User: The target is a RelE/ParE family toxin from a type II toxin-antitoxin system of Burkholderiales: MKPIRRRPAAMDDMVRQVAYRRRAAGAASAARLVDEMAACLRSISEAPGAGSRRIGQLLGVADLQWKRVGATRLWFWYVDEPDFVDLIRLVSTDQLPRQAMLPSDWH

The starting design is a 77-residue minibinder: SEREKKEAETATALAAARKRVDDAKAKGEEPSEADKNEFFKLVLLSLYYSPEPPEEFYDLLGDGLKDPEAKAAVEAL

The predicted pose of the binder on its target:
Amino acid sequence: MKPIRRRPAAMDDMVRQVAYRRRAAGAASAARLVDEMAACLRSISEAPGAGSRRIGQLLGVADLQWKRVGATRLWFWYVDEPDFVDLIRLVSTDQLPRQAMLPSDWH
Amino acid sequence: SEREKKEAETATALAAARKRVDDAKAKGEEPSEADKNEFFKLVLLSLYYSPEPPEEFYDLLGDGLKDPEAKAAVEAL
């Protein structure tokens, strides 16, 4: 329902992840990832306040939320603005230099 | 602008934090927990403020922006 503004960096993040999946696991797997991204974006649009604020708390950035893409380790980073969702990044927690700082109980 | 100022401050802090980690490793030493935590936080802040991911983020993904099928699929979302 709420429109999503997709920053160029978030679009680039998505392209990189889909491209990687295509190389690593083939086109069918990449198509499934795209479907999971679409479902996650739809969920964010329908309930933008339902994301986790733990990433914002860690970084000291008010209102930053993240939401997991399906059962993957990919997370959309976004802010719920009055008139739109600002989609900022897509981040893989496997690619972070120190995952031990992330709470193990994040969904 | 305030965002541009934060981006520049984050980039400067990240470079300093990277150097501290790299200097310890160059000596064959483990960087301190405080230095690793600061570096990690600054990598994440850079993802928030900067249009470009930090160099550390690229290592696993390669040059995926050259894949036209991936680009088309994402643009169709």

Where do they meet?

Advisor: Binder helix 2 lays F40, L44, L47 and Y48 across a largely hydrophobic patch that includes target L59, W77, V91 and L96. The binder's following loop passes target Q95, R16 and Y20, and helix 3 rests against target M11, M14, V15 and V18. All structures and outcomes here are computed, and none is measured.

User: Say whether L44F+L47Y in the binder raises predicted binding.

Advisor: It doesn't; it lowers it sharply. In the parent, the best design so far, L44 sits against target L59, W77 and L96, while L47 touches target W77 and V91 and makes a backbone hydrogen bond to R89. This candidate has no reliable pose. Two aromatic rings may crowd the patch, but their effects can't be separated.

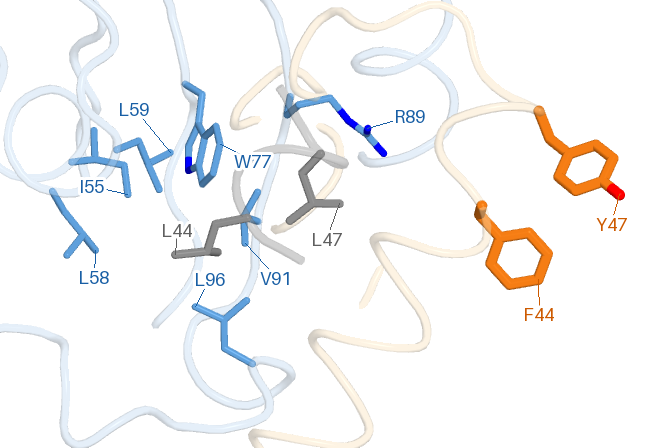
L44F+L47Y laid onto the parent's pose near target L59, W77 and V91, with old side chains gray, new ones orange and target residues blue. The close-ups each come from a single predicted structure, whose polar contacts are dashed; the description keeps to bonds found in a majority of the models.

User: Is modelled complex formation favoured or disfavoured by L60H+V74L?

Advisor: Disfavoured. Binder L60 only grazes target Y20 and Q95, whereas histidine settles against Q95. Leucine at 74 keeps valine's contacts with target M11, M14, V15 and V18, adding V34 and a backbone hydrogen bond to R6. However, binder L77 loses its hold on target R6 and M37. The leucine may displace the binder's tail, though either replacement could be responsible.

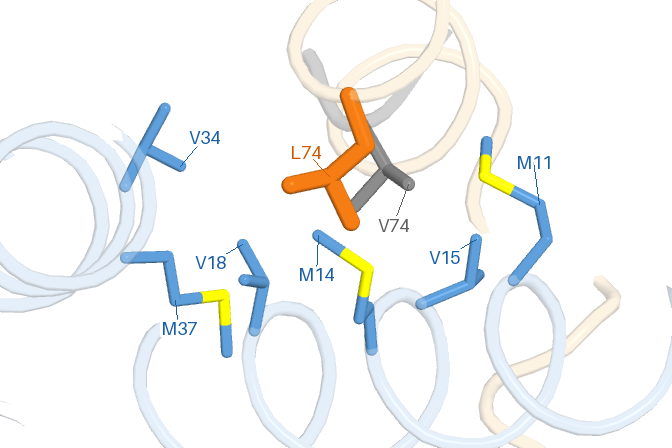
V74L beside target M11, M14, V15, V18 and V34.

User: Is the L44T+S46W candidate expected to bind worse?

Advisor: Yes, far worse, and it can't be placed with confidence. Threonine offers less hydrophobic surface to target L59, W77 and L96, and tryptophan adds bulk where binder S46 has no stable contact. Either could upset the seating of helix 2.

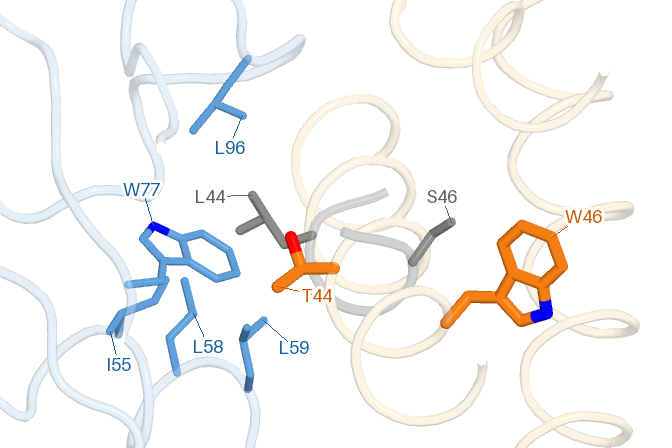
L44T+S46W laid onto the parent's pose near target L59, W77 and L96.

User: Quick question: does G64W improve predicted binding?

Advisor: No, it weakens it. The glycine barely reaches target R16, A19 and R23, while tryptophan lies against all three and Y20. But binder L61 loses its contacts with target Y20 and R23, and binder S50 loses its backbone hydrogen bond to target R89. The loop may need glycine's small size or flexibility.

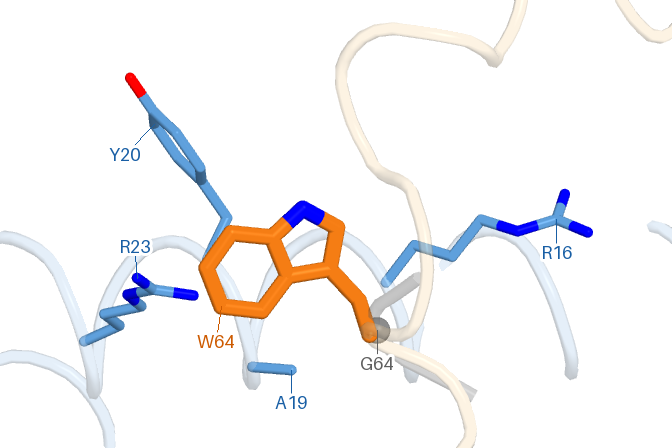
G64W beside target R16, A19, Y20 and R23.

User: Does L60D sacrifice binding strength in the model?

Advisor: No, predicted strength is preserved. Leucine skims target Y20 and Q95, and aspartate skims Y20 and R23 without forming a salt bridge. The side chain seems peripheral here. A tie leaves the parent unchanged.

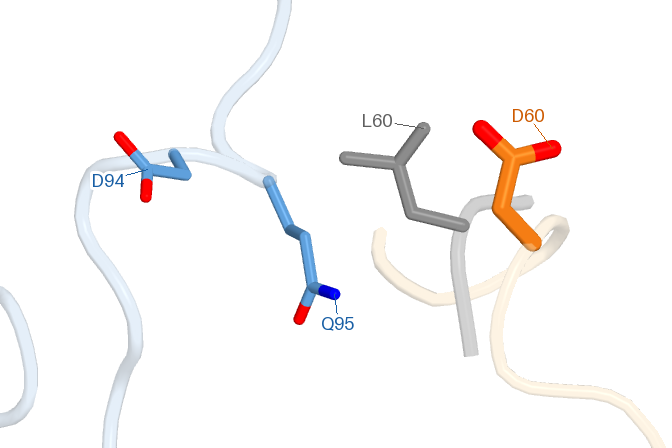
L60D near target D94 and Q95.

User: Describe how the E33M candidate is predicted to bind compared with the parent.

Advisor: About as the parent does. The salt bridge to target R98 disappears, and methionine finds no lasting partner. That charge pair apparently contributes little, as is common when water competes for both charges.

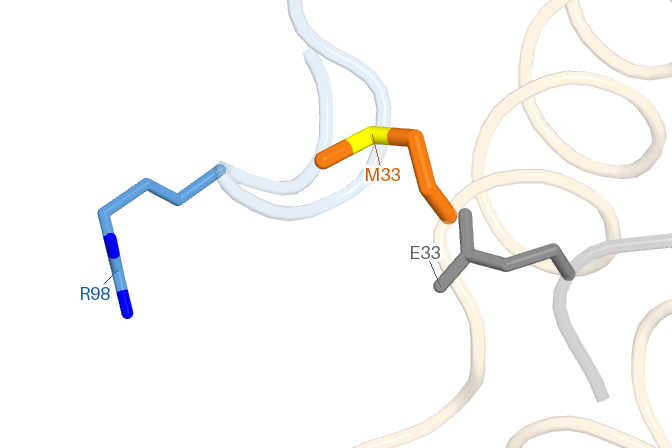
E33M near target R98.

User: Say whether L44V+Y48W raises computed binding.

Advisor: It doesn't; it lowers it greatly, leaving no dependable pose. Valine shortens the side chain facing target L59, W77 and L96, while tryptophan enlarges the ring facing target V61, L64 and I88. A gap, a clash or both could be the cause.

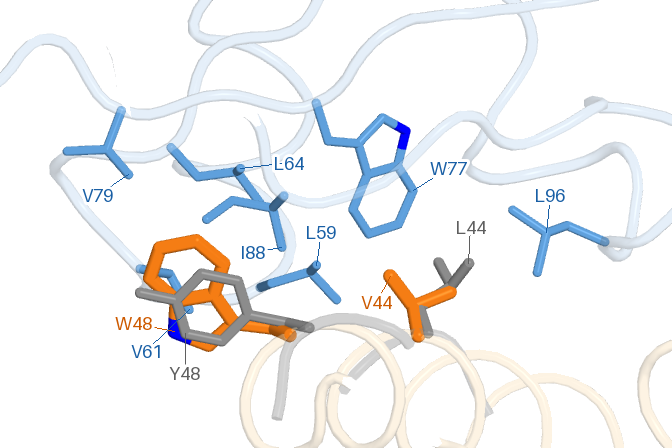
L44V+Y48W among target L59, V61, L64, W77 and I88.

User: Does N37M favour or disfavour the modelled complex?

Advisor: Neither. Asparagine brushes target R98 and M101, whereas methionine reaches target P103. Binder F39 and F40 gain contacts as binder V43 and F57 lose some, so the changes may cancel.

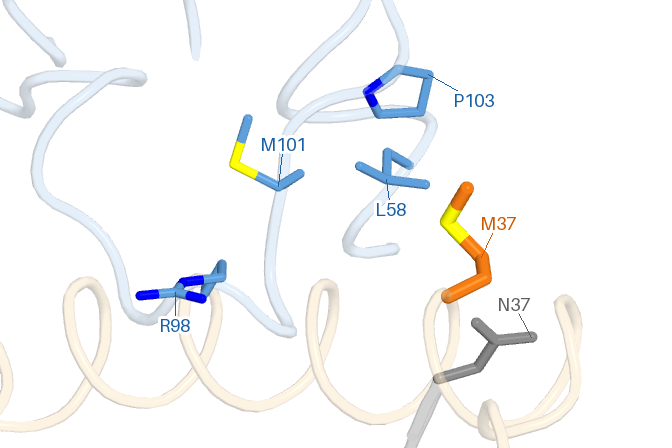
N37M near target R98, M101 and P103.

User: Is the E52D+L61Y candidate predicted to bind worse?

Advisor: No, about equally. Either acid at binder position 52 hardly touches target R89. Tyrosine at 61 retains leucine's packing against target R16, Q17 and Y20 and adds a hydrogen bond to Q17, which may only repay the cost of shedding water.

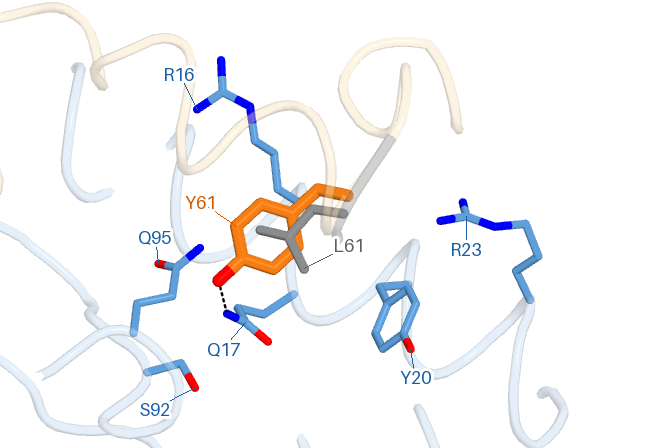
L61Y beside target R16, Q17, Y20 and R23.

User: Quick question: is L44F+L45P expected to make binding better?

Advisor: No, much worse, with no trustworthy pose. Both parent leucines touch target L59. Proline lacks the backbone hydrogen that a helix needs and may distort helix 2, while phenylalanine may fit poorly beside target W77 and L96.

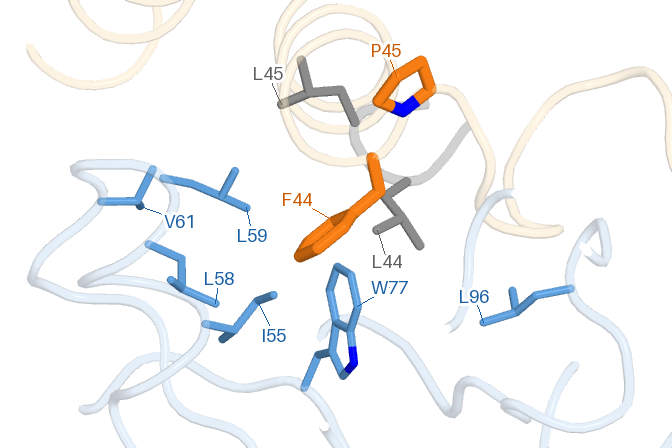
L44F+L45P near target L59, W77 and L96.

User: Does F57H sacrifice predicted binding strength?

Advisor: No, strength holds. Histidine stays against target Q95, but gives up the backbone hydrogen bond to it and the contact with target V91. The contacts don't explain why these losses are tolerated.

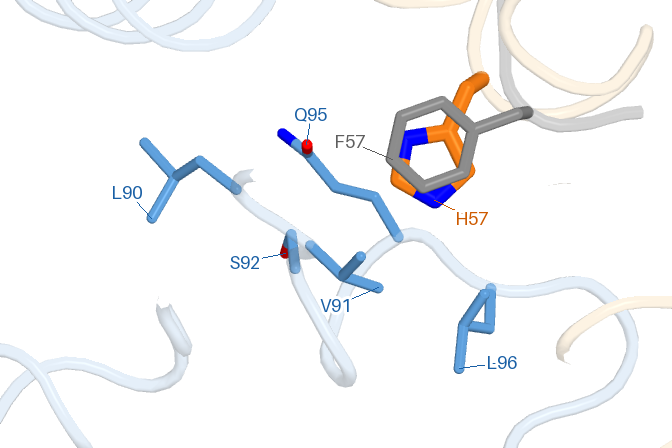
F57H beside target V91 and Q95.

User: Describe the V74I candidate's modelled binding relative to the parent.

Advisor: It is about the same. Isoleucine covers target M11, M14, V15 and V18 just as valine does, while binder L77 trades target V34 and M37 for L41. The extra carbon seems to fit without adding much.

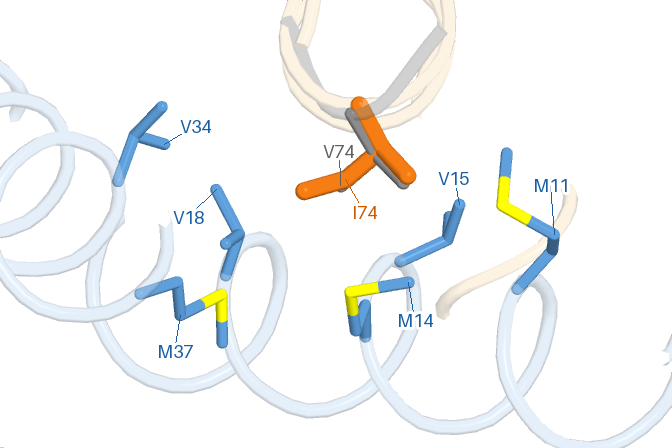
V74I among target M11, M14, V15 and V18.

User: Say whether E52R raises predicted binding.

Advisor: It doesn't; binding is flat. Glutamate makes only glancing contact with target R89, and arginine has no steady partner. Charge at this loop position appears to matter little.

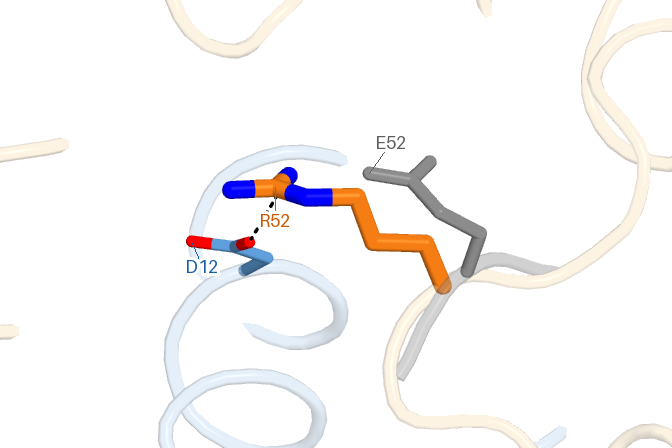
E52R with target D12.

User: Is computed complex formation favoured or disfavoured by Y48F+F57Y?

Advisor: Favoured, and this candidate becomes the parent. Phenylalanine at 48 keeps the contacts with target V61, L64 and I88 while removing a hydroxyl from nonpolar surroundings. Tyrosine at 57 keeps target V91 and Q95, adds L96, and hydrogen bonds to the backbone of target S92. Binder L44 also gains target W106. Each ring plausibly suits its surroundings better, but neither replacement can be credited alone.

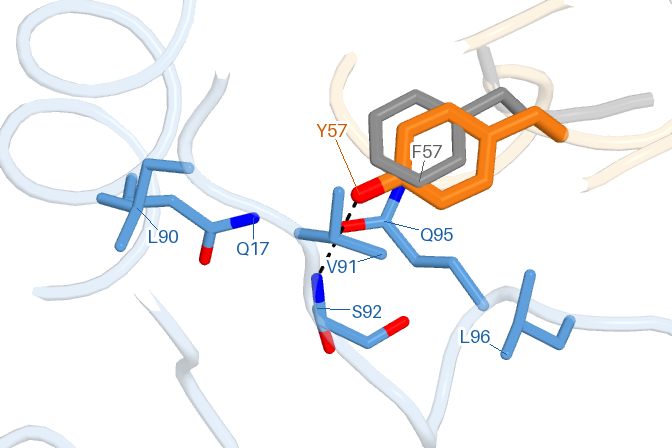
F57Y beside target V91, S92, Q95 and L96.

User: Is the K41W candidate expected to bind worse than this new parent?

Advisor: Yes, worse. Lysine rests on target L58, and tryptophan extends that to L59, P103 and W106, while binder N37 loses target M101. The contacts don't readily explain the decline, though the bulky ring may disturb nearby packing. The parent keeps K41.

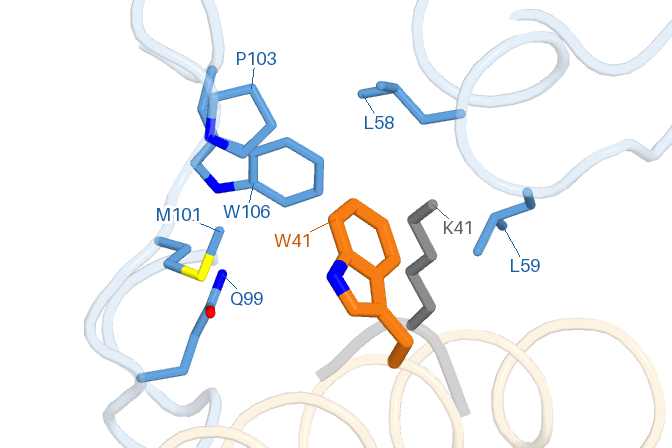
K41W beside target L58, L59, P103 and W106.

User: Quick question: does L61W make predicted binding better?

Advisor: Yes, it goes up, and the replacement is kept. In the parent, leucine touches target R16, Y20 and Q95. Tryptophan holds these and adds target Q17, although the backbone hydrogen bond from this position to target R23 is lost. Its broad ring may better cover the flat arginine, amide and aromatic groups there than leucine or tyrosine can.

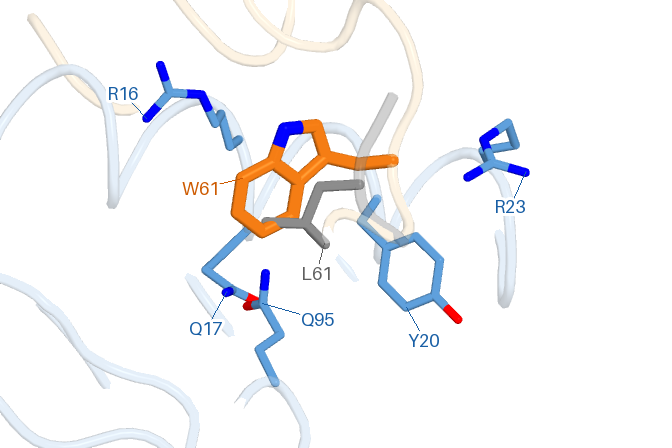
L61W beside target R16, Q17, Y20 and Q95.

User: Which design is best overall?

Advisor: The one carrying Y48F+F57Y+L61W, which has a confidently modelled interface and is predicted to bind far better than the start: SEREKKEAETATALAAARKRVDDAKAKGEEPSEADKNEFFKLVLLSLFYSPEPPEEYYDLWGDGLKDPEAKAAVEAL

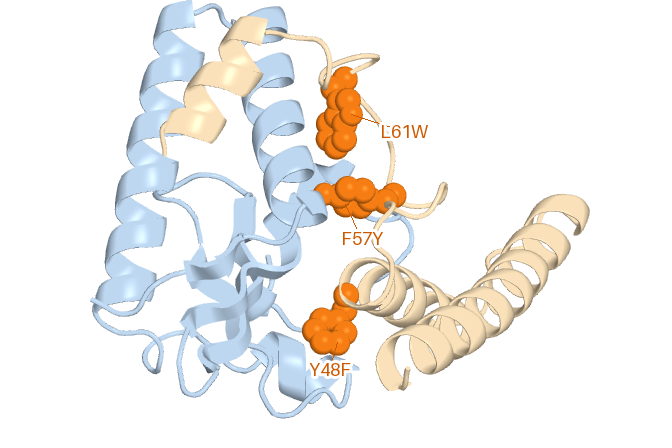
The final complex, with the target pale blue, the binder pale orange and side chains that differ from the start as orange spheres.

User: What does this target want from a binder?

Advisor: The predictions favour an intact hydrophobic face on binder helix 2, with leucines at 44, 45 and 47 and phenylalanines at 40 and 48. Together with F48, they favour tyrosine at 57, whose hydroxyl can reach the target backbone at S92. They also favour tryptophan at 61 against target R16, Q17 and Y20, and accept valine or isoleucine at 74. Binder positions 33, 37, 52 and 60 appear more forgiving.

They disfavour tryptophan at binder positions 41 and 64, despite the added contacts. Every candidate that replaces binder L44 fares far worse, although always with a second replacement, so the cautious choice is to keep that leucine and avoid proline or extra bulk around it.